The binder covered a largely nonpolar surface on an SCP2 domain-containing protein from Bacillota: two helical stretches rich in alanine and leucine, edged by basic side chains and short loops.

Target sequence: MGAYRDAQHLIDILSTLAERAKRSDAARGLREAGLVVAFVYHNPDVTVLMDGRTPTPDGSYMTMSFDTLGPKPDVTFEQSADVGHQFWQGKLNVPAALARGQVKARGAIAKALKLLPLLPALYETYREVLRERGEEAMLG

Starting minibinder: MEEEFEKLVELVAKKFGFTREEARRLVNILFLLVTGIDITFEEYLKSAPEEAKRIAYDSLLKGHENAKDLDEWNRLFQRELEERLRR

Predicted structure:
Amino acid sequence: MGAYRDAQHLIDILSTLAERAKRSDAARGLREAGLVVAFVYHNPDVTVLMDGRTPTPDGSYMTMSFDTLGPKPDVTFEQSADVGHQFWQGKLNVPAALARGQVKARGAIAKALKLLPLLPALYETYREVLRERGEEAMLG
Amino acid sequence: MEEEFEKLVELVAKKFGFTREEARRLVNILFLLVTGIDITFEEYLKSAPEEAKRIAYDSLLKGHENAKDLDEWNRLFQRELEERLRR
């Protein structure tokens, strides 16, 4: 049994995170880099697209979409959803995960990795989303 | 510097429990992450000015020597690099 119950559970959590993060420093960094980043998750299978390039009408820096035919990503990270859950909690050492093959990356990897220092505030936001949704058992 | 790169790879593999190939990828990834230079450290050592590649190598090595884990190595490498570039 993985951390997420199914694809919709993952989507609900990450869409809530995205709504809170859309004007964050991390989202602004994505916008300034003009990047579109894909996370390809398995178990459950969901493709997440984080678009920092397409203009938004509400002034947000980033939109997150799921299993769409959105813009072609500049960089793709492929991993299990459980590894993704570790990432959003700030528990994944990204260089080690790439080195060991836990995460497979292709495309503009360097540009995406430059954004890692902006993520720590989102790790706490992710945990807050889990608590507010009654998902405390997922923490850890 | 190719011999020095391979020596660093072996030290990393031993210290942090990686295979040699994983350690090679790790060194290249950490170089990219800290410096933002979009070529591998192996390629950088072949093409960069001698002073620049010495600064980068010494920073990586010193950070590694002092680090207890990978998160600490990342921070220490960055700190060592910034200090040496300030000189």

All structures were computed, and each change in binding is a model's prediction about the interface, not a measurement. The binder had 87 residues, so every higher number below belongs to the target. Its second helix lay across target P95, L98, A99, A110 and L113, with loop residues around the rim.

The first variant was F18R/L33A. Binder F18, in a loop, had rested on target A96 and R100, and L33, in helix 2, on P95 and L113. Relative to the start, predicted binding was far worse. The model could not place the binder reliably. An arginine facing R100 may have been repelled, and alanine offered less nonpolar surface.

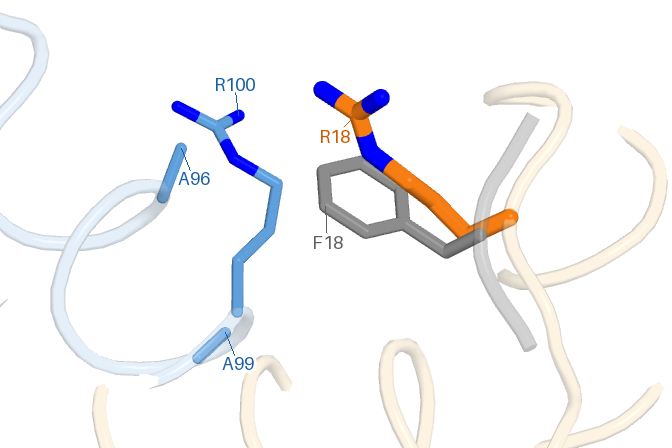
F18R near target A96, A99 and R100, with the old side chain gray, the new one orange and target residues blue. These views use one predicted model apiece and draw its polar contacts as dashes; a bond that most other predictions lack is treated as absent in the text.

R25T/L26I changed neighbours in helix 2. R25 had lain against target A99 and hydrogen-bonded to its backbone, while L26 touched P95 and A99. With these swaps, the target was predicted to find a much looser partner. No dependable binding geometry emerged. Both replacements branch at the beta carbon, which tends to suit helices poorly.

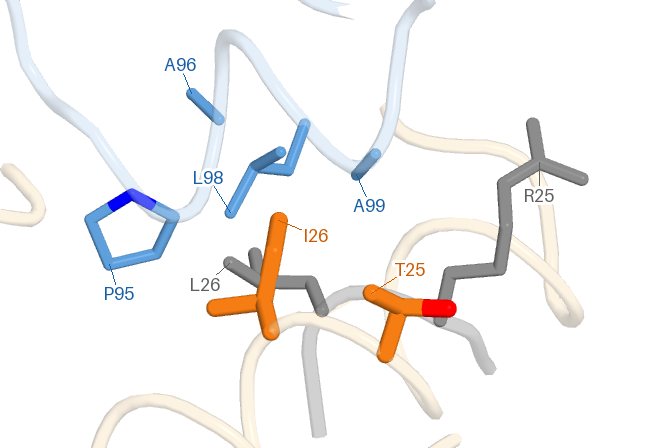
R25T and L26I beside target P95, A96, L98 and A99.

In E22M/L32Y/L70E, the old residues had met target A99 and R100 (E22), A110 (L32) and A96 (L70). Introduced into the starting design, the swaps produced a large loss in modelled binding. The binder's placement became uncertain, leaving no contacts to explain the loss.

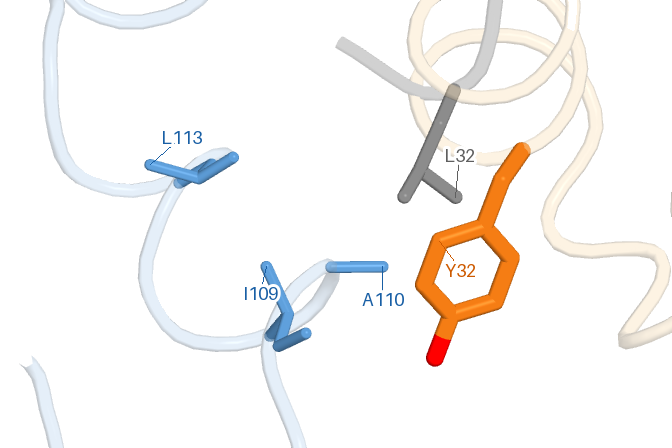
L32Y beside target I109, A110 and L113.

F18I/L30E/L33I replaced the ring lying on target A96 and R100 and two leucines on P95, of which L33 also reached L113. Against the target, this made for a far worse predicted binder. The complex was not convincingly modelled. Burying a glutamate against proline was one plausible cost.

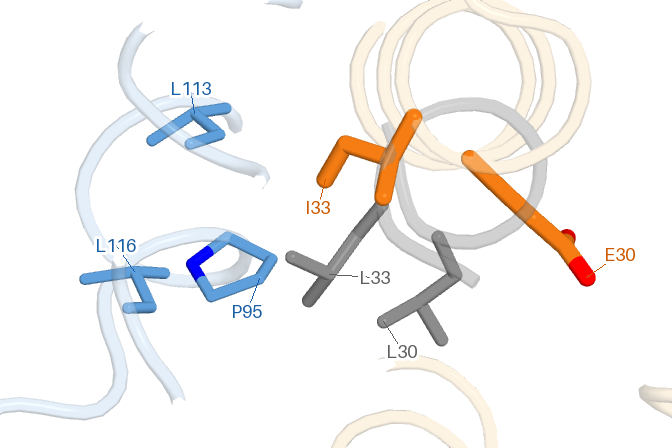
L30E and L33I near target P95, L113 and L116.

A56V/L85K altered binder helices 4 and 5, at positions with no consistent target contact. As I read the prediction, it was a gain for binding, and it became the working design. Neither new residue engaged the target, and binder D38 came off A110, so the contacts did not explain the improvement.

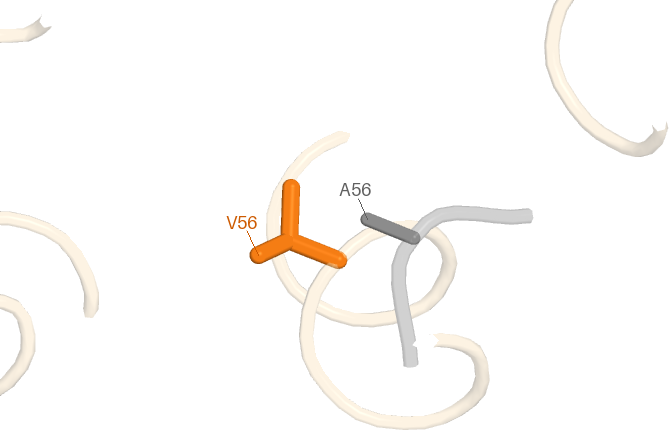
A56V, with no target residue close enough to be drawn.

F18M/E22L swapped both binder residues lying against target R100; F18 had also touched A96, and E22 had touched A99. Compared with the working design, the computed result was far worse. No trustworthy arrangement was found. Losing both an aromatic ring and a negative charge may have left the arginine poorly partnered.

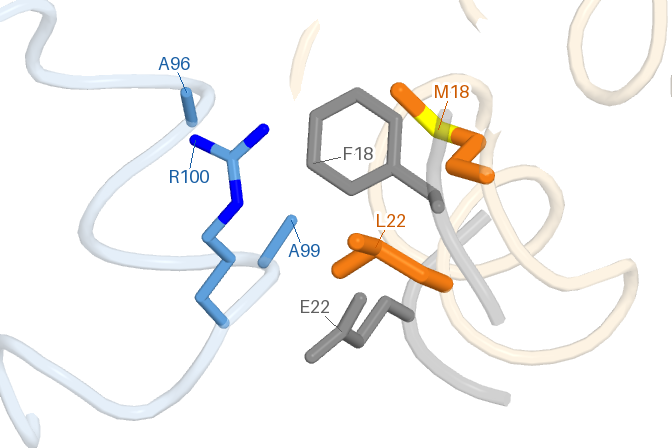
F18M and E22L facing target A96, A99 and R100.

L32M changed a single helix 2 leucine that sat on target I109 and A110. With methionine there, the target was expected to find a tighter partner, and the swap was kept. M32 touched the same residues, but binder D38 now lay against A108 and hydrogen-bonded to the backbone of I109 and A110. Meanwhile L30 left P95 and L70 left N93. The more flexible side chain may have let the D38 loop settle at the start of the target helix, where exposed backbone NH groups suit a carboxylate.

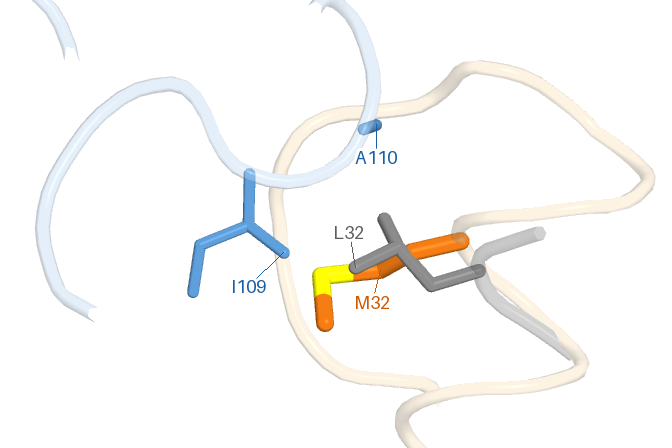
L32M against target I109 and A110.

Next came L26V/D38I. L26 had covered target P95 and A99, while D38 touched A108 and A110 and bonded to the backbone of I109, A110 and K111. In the working design, the pair produced a steep loss of predicted binding. The model gave no reliable docking. Isoleucine's side chain cannot accept hydrogen bonds, a likely cost, though the shorter valine could also have mattered.

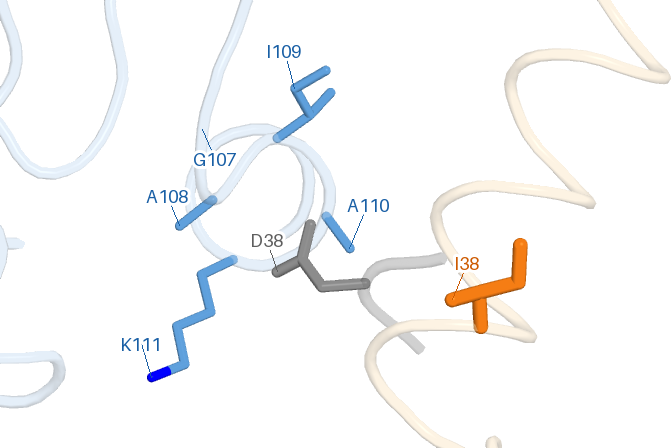
D38I laid onto the earlier design's pose, near target G107 through K111.

F18Y/D38S added a hydroxyl to the ring on target R100 and replaced the aspartate bonded to the I109–K111 backbone. This made for a much poorer binder in the model. Y18 touched A99 and R100, whereas S38 only grazed A110. Serine, short and neutral, probably could not hold the end of the target helix as aspartate had.

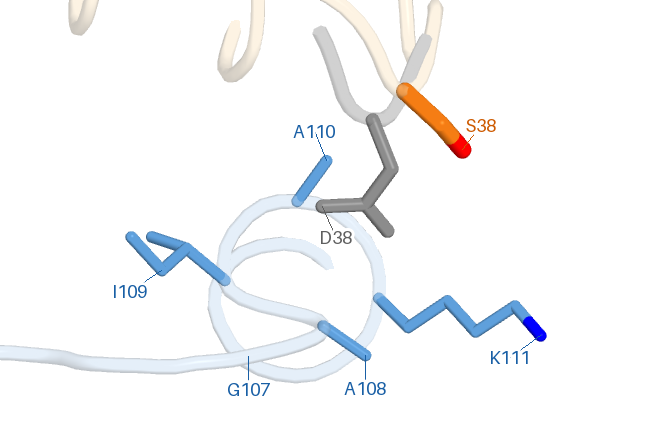
D38S beside target G107, A108, I109, A110 and K111.

In I29L/R86E, I29 had nestled among target P95, L98 and A99, while R86 in helix 5 had no lasting contact. I read the computed outcome as a heavy loss for binding. L29 retained only L98, E86 made no steady contact, and D38 lost A108 and its bonds to I109 and K111. Isoleucine's shape seemed to matter, although the charge reversal was not tested separately.

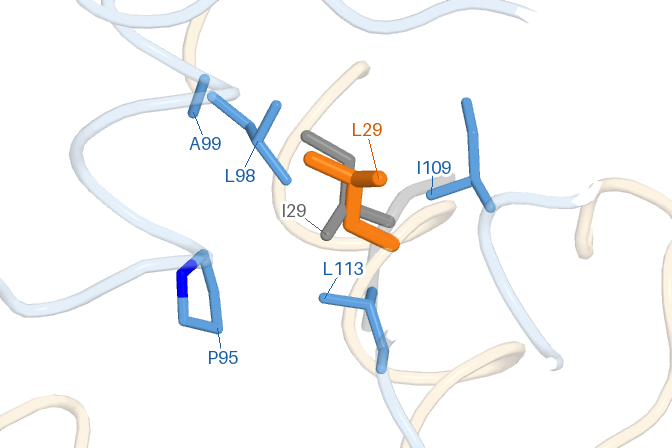
I29L among target P95, L98, A99, I109 and L113.

F18Y/E22D/D71T involved the rim. F18 had touched target R100, E22 had touched A99 and formed a salt bridge with R100, and loop residue D71 had hydrogen-bonded to N93. Versus the working design, the prediction was far worse. Y18 and D22 still met R100, but the salt bridge and A99 contact disappeared, T71 merely brushed N93, and D38 lost its K111 bond. Aspartate was perhaps too short to stand in for glutamate.

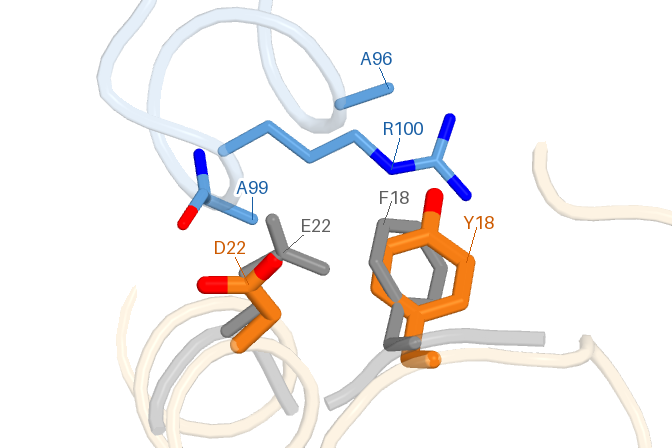
F18Y and E22D near target A96, A99 and R100.

L33Q/K62E/N74P changed the leucine on target L113 and two residues, in helices 4 and 5, without regular contacts. So modified, the binder was predicted to be a tighter partner, and all three swaps were carried forward. Q33 still lay on L113, while E62 and P74 stayed off the interface. F18 regained A96 and L30 regained P95, but L70 lost its packing on A96 and D38 its K111 bond. The binder may have reseated a little; no single swap could be credited.

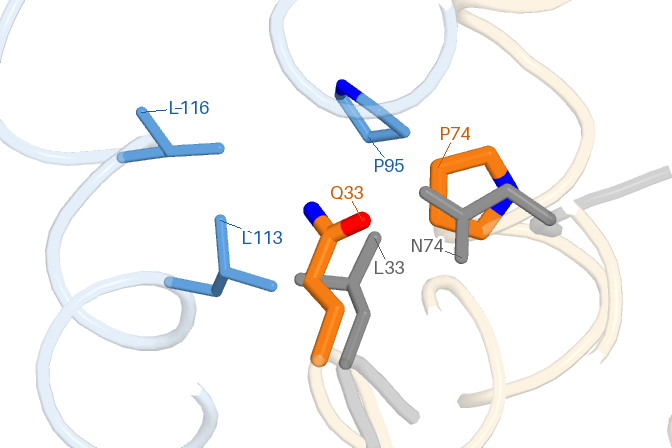
L33Q and N74P, with target P95, L113 and L116.

R25N/I29Y/Q33S ran along helix 2, where R25 had bonded to target A99, I29 had covered P95, L98 and A99, and Q33 had met L113. Introduced together, they produced a large drop in computed binding. The new residues kept those contacts and Y29 added I109, while E22 lost A99. Such modest contact changes did not account for the drop, though tyrosine may have crowded the centre.

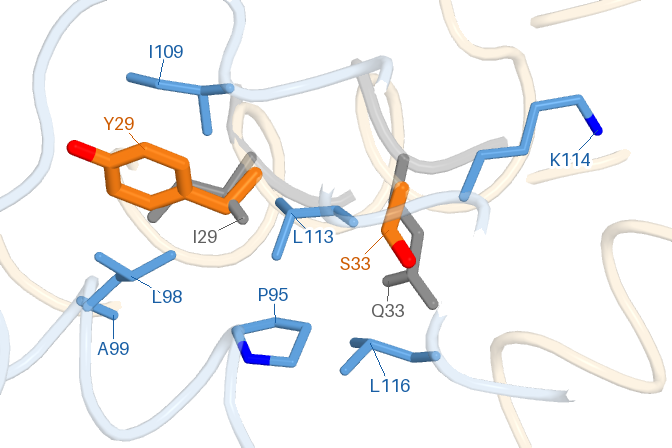
I29Y and Q33S near target P95, L98, A99, I109 and L113.

In R25A/I37V/L70S, R25 had held the backbone of target A99, while loop residue I37 only skimmed A110 and L70 skimmed N93 and A96. The combination made for a far weaker predicted binder. Its position on the target was unresolved. Removing the arginine's reach and hydrogen bond was a plausible cause.

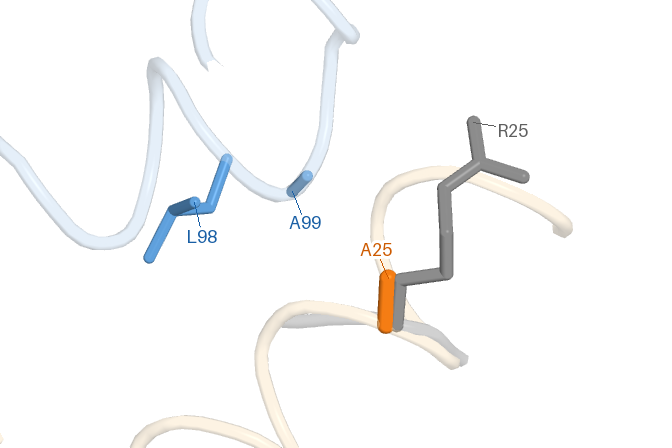
R25A laid onto the earlier design's pose, beside target L98 and A99.

L30A/Q33E/V34I altered the later turns of helix 2, where L30 had rested on target P95, Q33 on L113, and V34 had grazed K114. To my eye, the prediction was a loss for binding. E33 kept L113, and backbone hydrogen bonds appeared from I34 to K114 and from binder G17 to R100, but A30 no longer reached P95. Lost packing, or a charge beside L113, may have outweighed the new bonds.

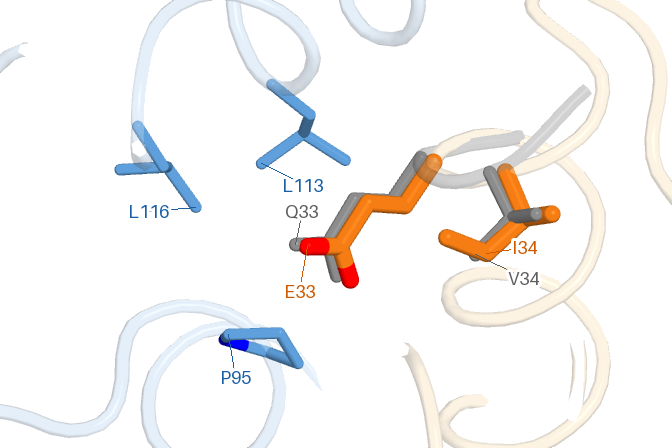
Q33E and V34I near target P95, L113 and L116.

E22F/R25N/Q33W replaced polar residues that had touched target A99 and R100 (E22), A99 (R25) and L113 (Q33). Set against the working design, modelled binding was far worse. W33 spread over P95, L113 and L116 and bonded to the L113 backbone, and F22 kept both neighbours. However, N25 lacked the A99 hydrogen bond, F18 left A96 and R100, and I29 left A99. The added bulk may have levered that side of the interface open.

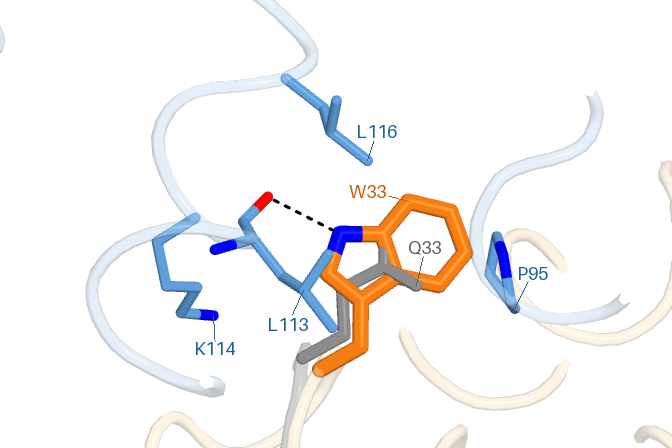
Q33W among target P95, L113, K114 and L116.

In T35D/D38F, T35 had just reached target K114, while D38 lay on A108 and A110 and bonded to the I109 and A110 backbone. With these built in, the target was expected to find a far looser partner. Neither new residue held a contact, which again suggested that the aspartate anchored this loop.

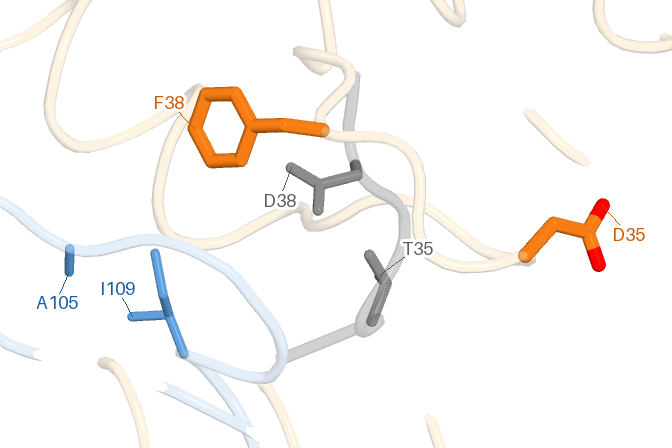
T35D and D38F, with the old binder laid onto the new pose, near target A105 and I109.

R25L/I29V/L30F changed the arginine bonded to target A99, the isoleucine on P95, L98 and A99, and the leucine on P95. Placed in the working design, the swaps produced a large predicted loss. L25 touched A99 without a hydrogen bond, V29 lost A99, and F30 stayed on P95. Binder G17 gained a backbone bond to R100, while F18 left A96. A weaker grip around A99 was a likely reason.

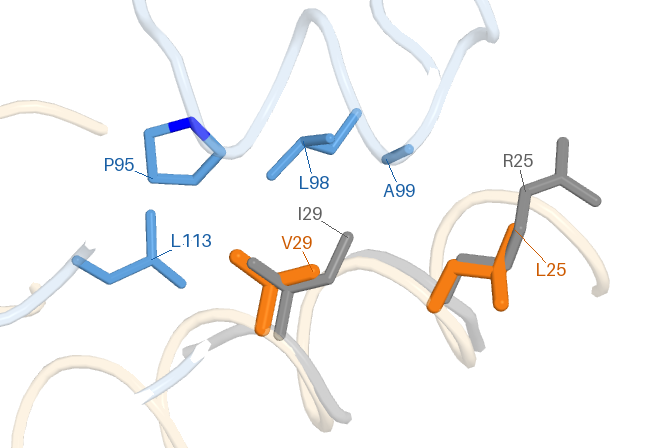
R25L and I29V beside target P95, L98, A99 and L113.

The best design carried L32M/L33Q/A56V/K62E/N74P/L85K. It was predicted to bind far better than the start, with a confidently modelled interface.

Final sequence: MEEEFEKLVELVAKKFGFTREEARRLVNILFMQVTGIDITFEEYLKSAPEEAKRIVYDSLLEGHENAKDLDEWPRLFQRELEERKRR

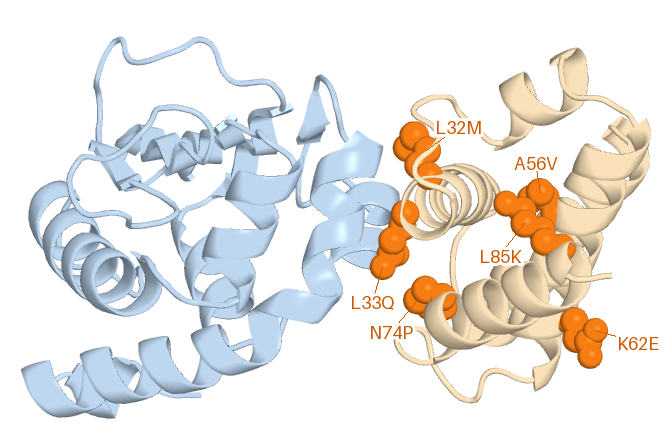
The final complex, with the target pale blue, the binder pale orange and side chains that differ from the start as orange spheres.

The predictions favored a helix with medium-sized nonpolar side chains, L26, I29 and L30, over target P95, L98 and A99, followed by flexible M32 on A110 and Q33 on L113. Around that core they favored a long hydrogen-bond donor, R25, for the A99 backbone, aromatic F18 and acidic E22 beside R100, D71 for N93, and a short carboxylate, D38, for the backbone of I109 and A110. Every variant that changed binder position 18, 22, 25, 26, 29, 30 or 38 fared worse, though always with other swaps present; only L32M was tested alone. The modelling argued against removing these polar anchors, reshaping I29 or adding large aromatics along helix 2, even where the bigger side chain touched more of the target.